Designing a nanobody against a Moraxella plasmid stabilization protein

The target is a plasmid stabilization protein from Moraxella: MNNITYTVVYEPRVLDALTEISFYYAEKGGQELADKMFDNIVMQLDKLEFMPFGCQKTDFCEDIRRMVIKTPPYLAYYTVVETQVRILELIHASKDQDLIRQKYENF

The starting binder is a nanobody, numbered sequentially along its chain: QVQLQESGGGLVQAGGSLRLSCAASGSTSGIAAMGWYRQAPGKQREFVAISLPKYLFYAGSVKGRFTISRDNAKNTVYLQMNSLEPEDTAVYYCNVRKPSGDYWGQGTQVTVSA

Folding the sequences together gives this model.
């Protein structure tokens, strides 16, 4: 909005999640499917370089926002600090989100 | 089994550069990710950079200074480290990820003197 460009940075646990997602889809439908699903996730997260405040804040922490990724069905939790967008968590949409609440309620 | 051979570490003055290499051999089919981690004395091992088939990711502390690259024909990953500072002093470990598990090198020492 203020002609500021943000840099998206991934927490290591998110990189672990991305590799597990890639392995999962490669097993389900081969490397081409895995690449497509991975590309879709990264393309959604890259939008945060330009519009990091477009996703709703979580109800448990004002500084943490949640992006819904439809295909594949994942939730990305992130925070914005100065000019960095820090991706904190990437979890399957079917997982119980109370664990994320507990982890970050005192963030 | 994947065997990892790291090289390129050493002593360098602040502001200098080093290039690390890690060659994978053995059961190299199915390697999805190759990357670098580091561990300074008394600290936990931390992520530095990772190369996936289409994507490169960096720790915030090294982004812009370090460049990861990969030669798939040689199953080799490289880390070009520029603008080194004493805080970069650590043992650097190569990591390879397959569905069967993670594989680690024995590490190469990088020491950056003031």
């Amino acid at each position: 909005m203020n002609n500021i460009t943000y840099t998206v940075v991934y927490e290591p646990r998110v990189l672990d999640a991305l590799t597990e997602i890639s392995f999962y889809y490669a097993e389900k439908g081969g490397q081409e499917l895995a690449d497509k699903m991975f590309d879709n996730i990264v393309m959604q997260l890259d939008k945060l370089e330009f519009m990091p405040f477009g996703c709703q804040k979580t109800d448990f922490c004002e500084d943490i926002r949640r992006m819904v990724i439809k295909t594949p069905p994942y939730l990305a939790y992130y925070t914005v600090v100065e000019t960095q967008v820090r991706i904190l968590e990437l979890i399957h949409a079917s997982k119980d989100q109370d664990l994320i609440r507990q982890k970050y309620e005192n963030f | 089994q994947v065997q990892l051979q790291e090289s390129g570490g050493g002593l360098v003055q602040a502001g200098g550069s080093l290039r690390l290499s890690c060659a994978a051999s053995g059961s190299t089919s199915g390697i999805a990710a190759m990357g670098w981690y580091r561990q300074a004395p008394g600290k936990q091992r931390e992520f530095v950079a990772i190369s996936l088939p289409k994507y490169l990711f960096y720790a915030g502390s090294v982004k812009g200074r370090f460049t990861i690259s990969r030669d798939n024909a040689k199953n080799t990953v490289y880390l070009q480290m520029n603008s080194l500072e004493p805080e970069d002093t650590a043992v650097y470990y190569c990591n390879v990820r397959k569905p069967s598990g993670d594989y680690w090198g024995q590490g190469t020492q990088v020491t950056v003197s003031a």

All structures and changes in binding described here come from computation, and none has been measured.

The starting nanobody is the first reference for comparison. Its Y55, in CDR2, rests against target F38, D39 and V42 and hydrogen-bonds to D39. Would the swap Y55F tighten or loosen the predicted grip on the target? Loosen it, and greatly. No reliable bound pose emerges. Phenylalanine keeps the ring and lacks only the hydroxyl, which suggests that the hydrogen bond to D39 matters.

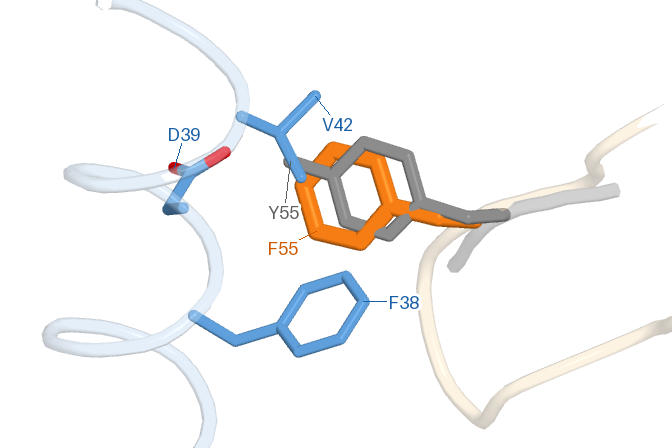
Y55F beside target F38, D39 and V42, with the old side chain in gray, the new one in orange and target residues in blue. Dashes in these pictures mark polar contacts in a single prediction; the text counts only contacts that most of the models share.

Binder A32, in CDR1, touches target F23, while binder L56 has no lasting contact. Is a design with A32L and L56E expected to retain, exceed or fall short of the reference's binding? Exceed it, so this design becomes the reference. L32 reaches target T19 as well as F23, E56 makes no steady contact, and binder K63 gains a hydrogen bond to the backbone of target V8. Leucine may cover more of the target helix, but this comparison cannot separate the two swaps.

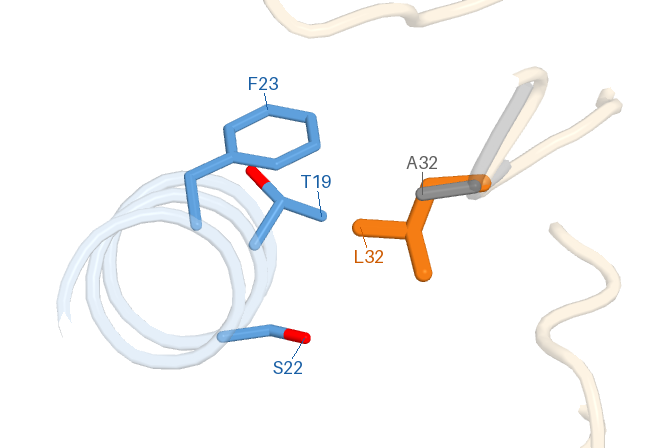
A32L with target T19, S22 and F23.

Binder F57, in CDR2, nestles against target Y10, L15 and F38. Is the computed effect of F57Y on affinity positive, negative or null? Strongly negative, and the reference stays. The nanobody can no longer be placed with confidence. The likely reason is that this snug, mostly nonpolar site accommodates an added hydroxyl poorly.

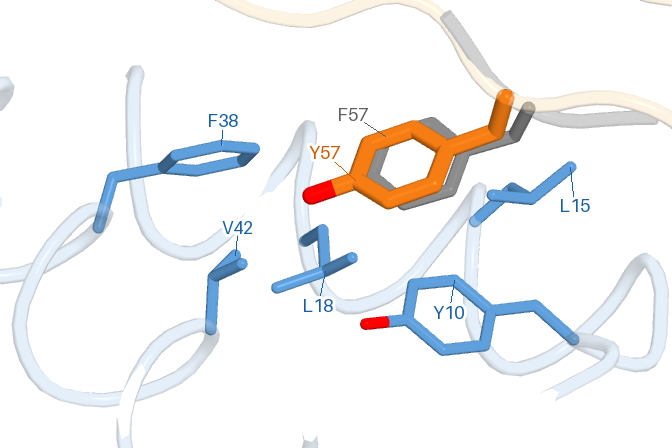
F57Y among target Y10, L15, L18, F38 and V42.

Binder P99, in CDR3, lies against target F23. True or false: P99E would cost the binder some of its predicted binding. False; binding is roughly retained, and the reference keeps its proline. E99 still touches F23 but brings a negative charge near target E27. The preserved contact may be why so little changes despite the like charges.

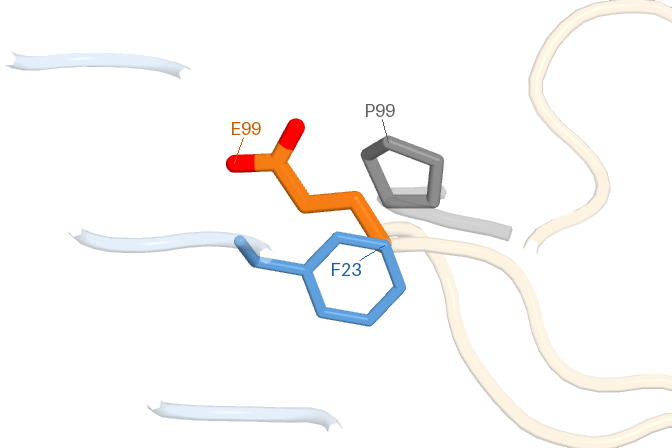
P99E next to target F23.

Binder R97, in CDR3, forms a salt bridge with target D16. Is R97L likely to harm binding? Yes, the predicted harm is large, and the swap is dropped. L97 touches target T19, but the salt bridge is gone, as is a contact between binder K63 and target T7. A nonpolar contact seems a poor substitute for the charge pair.

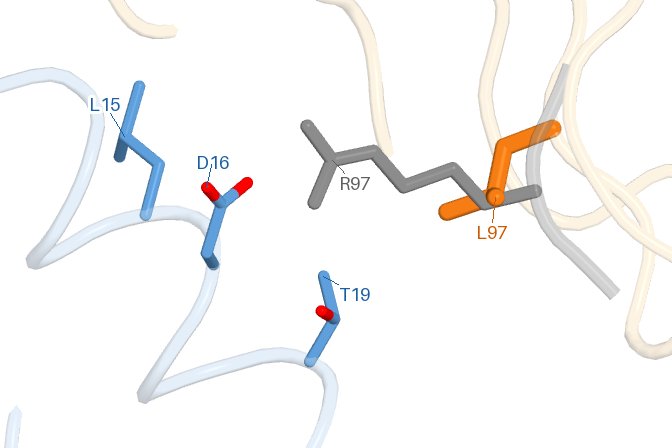
R97L with target L15, D16 and T19.

Binder L52 leans on target F38, which binder F57 also touches along with Y10 and L15. Would L52M and F57T together tighten or loosen the modelled grip? Loosen it severely, so neither is kept. There is no dependable pose to inspect. A small, polar threonine probably cannot replace the phenyl ring, although the methionine may contribute to the loss.

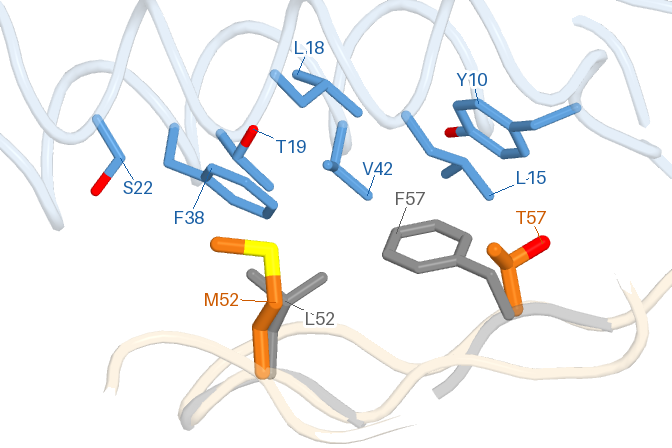
F57T and L52M laid onto the earlier design's pose, with target Y10, L15, L18, T19, S22, F38 and V42.

Binder Y58 only grazes target V9, and binder P99 sits on target F23. Is a design with Y58K and P99T predicted to retain, exceed or fall short of the reference's binding? Fall far short, leaving the reference in place. T99 still meets F23, and K58 has no stable partner on the target. These small changes in contact do not explain so large a loss, and neither swap can be singled out.

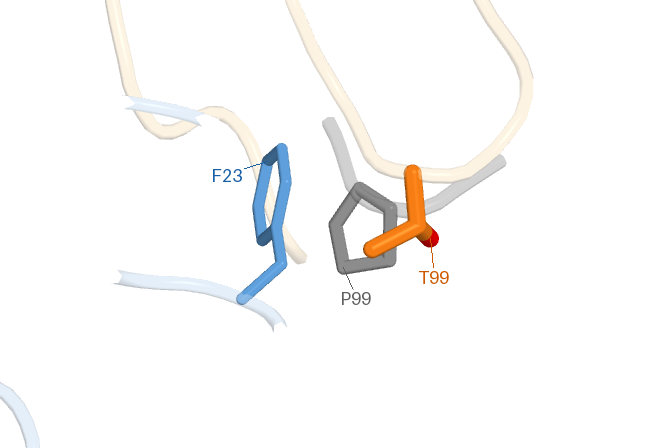
P99T beside target F23.

Binder I50, in CDR2, just brushes target L15. Is the predicted effect of I50L on affinity positive, negative or null? Essentially null, and I50 stays. L50 settles more fully against L15. The two side chains are equal in size and similarly nonpolar, so the closer contact may add little.

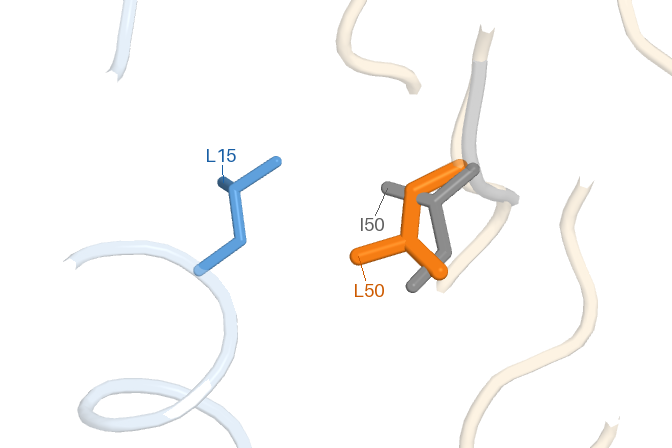
I50L next to target L15.

Binder K54, in CDR2, makes a salt bridge with target D39. True or false: K54R would cost some computed binding. False; the design is predicted to gain binding and becomes the reference. R54 lies against target D35 and forms salt bridges with both D35 and D39. Arginine's broad charged group probably spans these acids, one helical turn apart, better than lysine's single amino group.

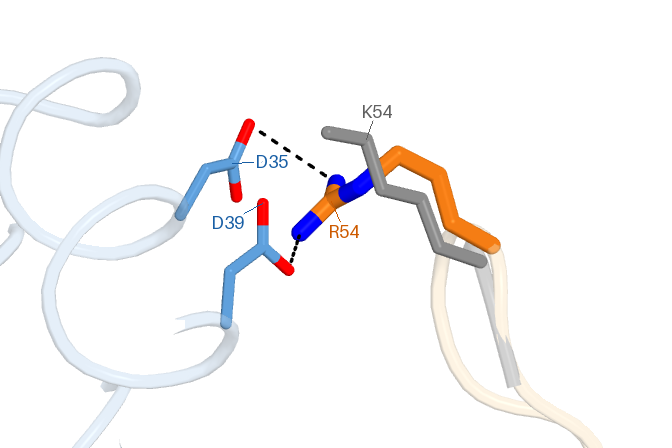
K54R with target D35 and D39.

F57G removes the binder side chain that meets target Y10, L15 and F38. Is it likely to harm binding? Yes, a steep loss is predicted, and F57 stays. No trustworthy complex results. Glycine presumably leaves the nonpolar patch uncovered, and it may also make the binder's backbone more flexible.

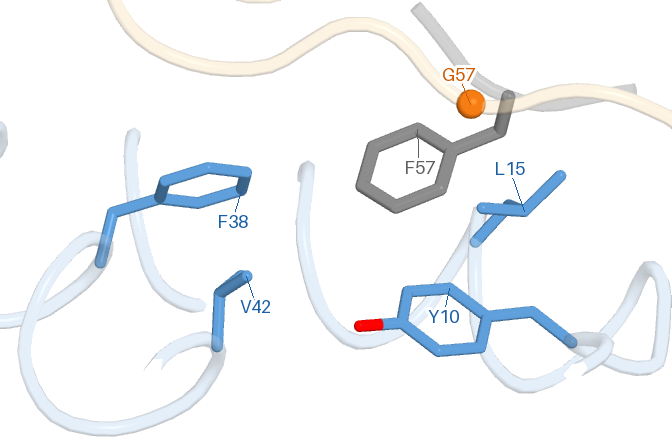
F57G among target Y10, L15, F38 and V42.

In the current reference, binder R97 pairs with target D16 and also touches and hydrogen-bonds to T19, while binder F57 covers target Y10, L15 and F38. Would F57L with R97L tighten or loosen the predicted grip? Loosen it sharply, and both swaps are discarded. The bound arrangement is uncertain. Since R97L alone is very costly in an earlier design, this result says little about leucine at position 57.

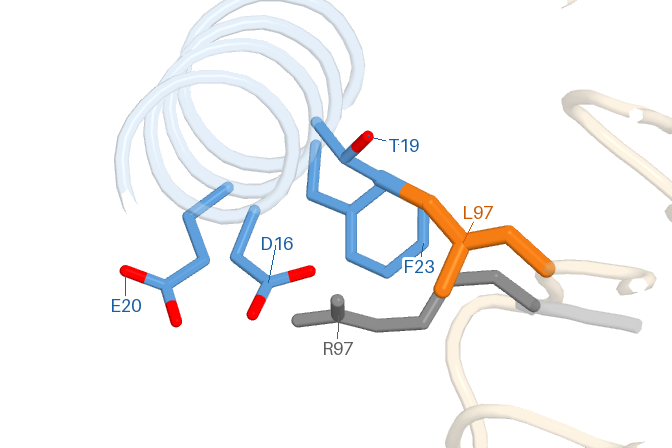
R97L beside target D16, T19, E20 and F23.

Binder P99 still contacts target F23 now that the reference carries R54. In this setting, is the P99E design expected to retain, exceed or fall short of the reference's binding? Retain it, and the reference is unchanged. Once more E99 touches F23 and sits near the negative charge of target E27. That contact apparently does not require proline's ring.

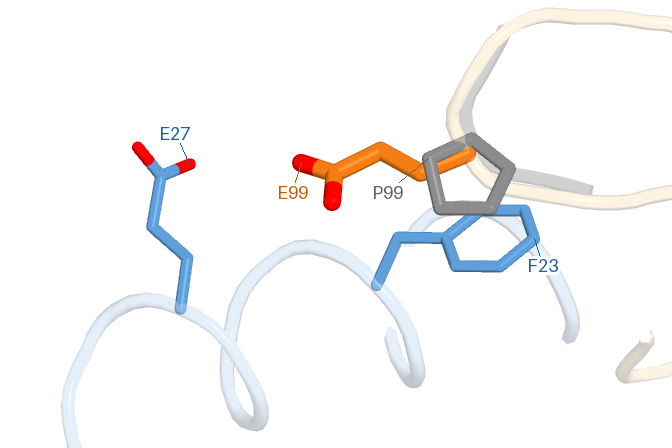
P99E with target F23 and E27.

Binder Y55 contacts target F38, D39 and V42, with a hydrogen bond to D39. Is the modelled effect of Y55H on affinity positive, negative or null? About null, so the tyrosine remains. H55 touches F38 and V42 and keeps the hydrogen bond, though binder R97 no longer rests against target T19. Set beside Y55F, this suggests that the position needs a ring able to donate a hydrogen bond.

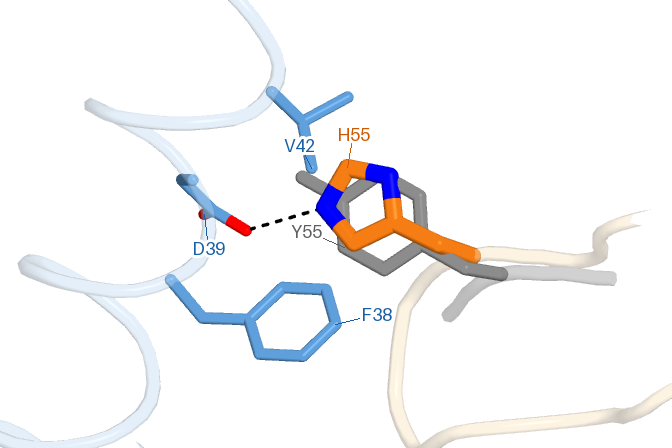
Y55H beside target F38, D39 and V42.

Binder A33, in CDR1, has no consistent contact with the target, whereas binder F57 sits against target Y10, L15 and F38. Are A33N and F57M together likely to harm binding? Yes, predicted binding drops a long way, and neither is carried forward. The pose is too uncertain to show new contacts. Flexible methionine may be a poor stand-in for a flat ring, but the asparagine could also be responsible.

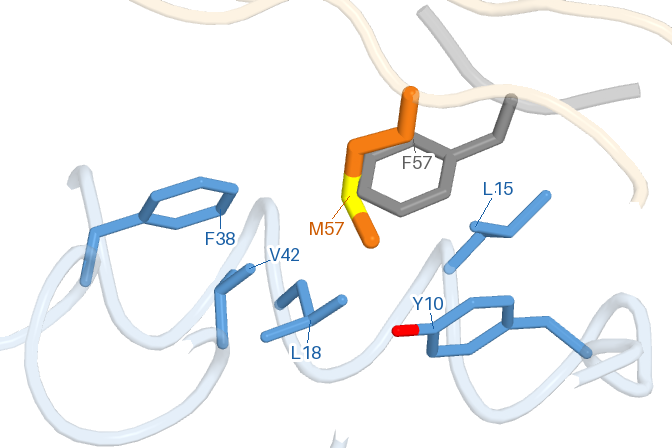
F57M among target Y10, L15, L18, F38 and V42.

Binder L32 touches target T19 and F23. True or false: L32A, which restores the starting residue, would cost some predicted binding. True, binding is expected to weaken, and L32 stays. A32 reaches only F23, and binder R97 loses its hydrogen bond to T19. Because E56 is still present, this design isolates the benefit of leucine, which probably comes from covering more of the helix and perhaps from steadying R97.

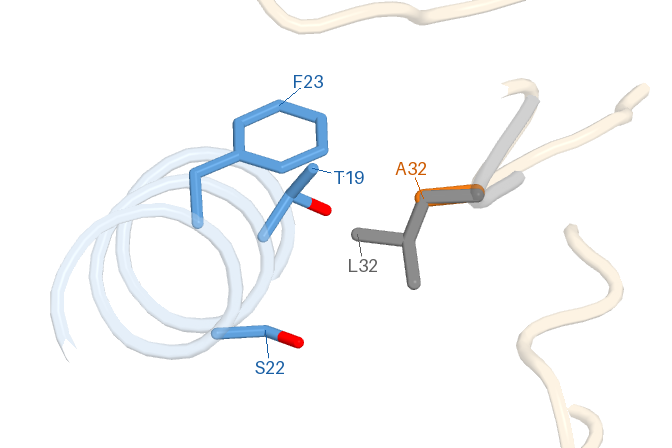
L32A with target T19, S22 and F23.

F57I puts a branched nonpolar side chain where the binder's ring meets target Y10, L15 and F38. Is it likely to harm binding? Yes, the computed loss is large, and the reference stands. No convincing pose is found. Nonpolar character alone appears insufficient, so the site probably depends on phenylalanine's size and flat shape.

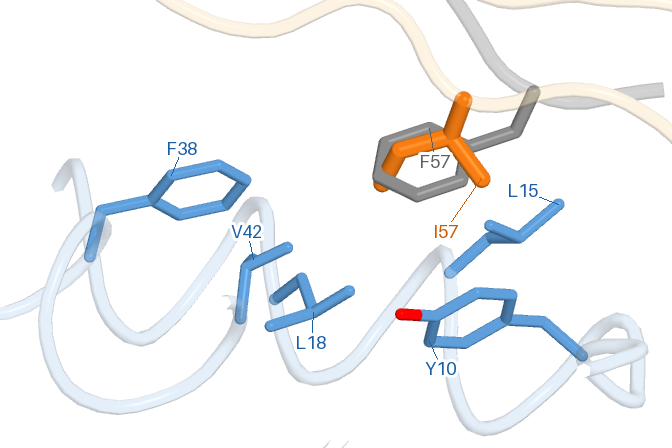
F57I among target Y10, L15, L18, F38 and V42.

Binder P53, in CDR2, makes no persistent contact with the target. Would P53A tighten or loosen the predicted grip? Tighten it, and this design becomes the reference. A53 touches target F38, while binder L32 gains a contact with target S22 and binder L52 gains one with target T19. Removing proline's backbone constraint may let the loop settle closer to the target helices.

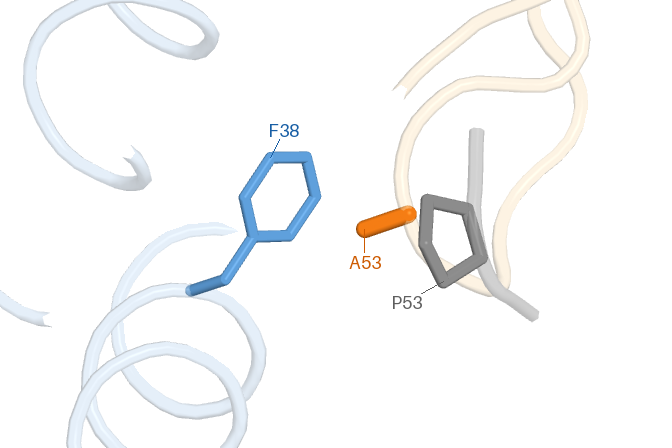
P53A next to target F38.

The best design overall carries A32L, P53A, K54R and L56E. It is predicted to bind far better than the starting nanobody, and its interface is modelled with confidence.

Its sequence is: QVQLQESGGGLVQAGGSLRLSCAASGSTSGILAMGWYRQAPGKQREFVAISLARYEFYAGSVKGRFTISRDNAKNTVYLQMNSLEPEDTAVYYCNVRKPSGDYWGQGTQVTVSA

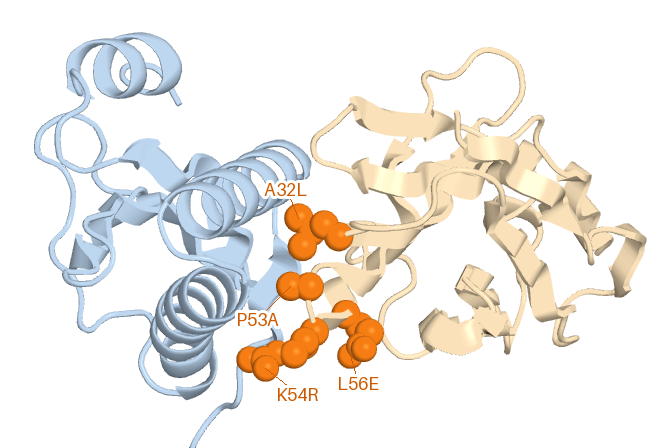
The whole final complex, with the target in pale blue, the binder in pale orange and the side chains that differ from the start as orange spheres.

For this target, the predictions favor a binder that fits closely over the nonpolar surface around target Y10, L15 and F38. Phenylalanine at binder position 57 is central, since tyrosine, glycine and isoleucine each fare far worse alone, as do the paired designs containing threonine, leucine or methionine. Around it, binder F47 covers target P12 and L15, and binder L52 meets target T19 and F38, though neither is varied alone. Leucine is preferred to alanine at position 32, against target T19, S22 and F23, and alanine to proline at position 53.

The predictions also favor giving the target's aspartates polar partners. That means arginine at binder position 97 for D16, a hydrogen-bonding ring such as tyrosine or histidine at 55 for D39, and arginine at 54, which in the final model pairs with D39 and rests against D35. I50L and P99E are tolerated without gain, and E56 has no demonstrated benefit of its own. To preserve predicted binding, avoid replacing F57, removing the hydrogen-bond donor at 55, trading the charge at 97 for a nonpolar side chain, or combining Y58K with P99T.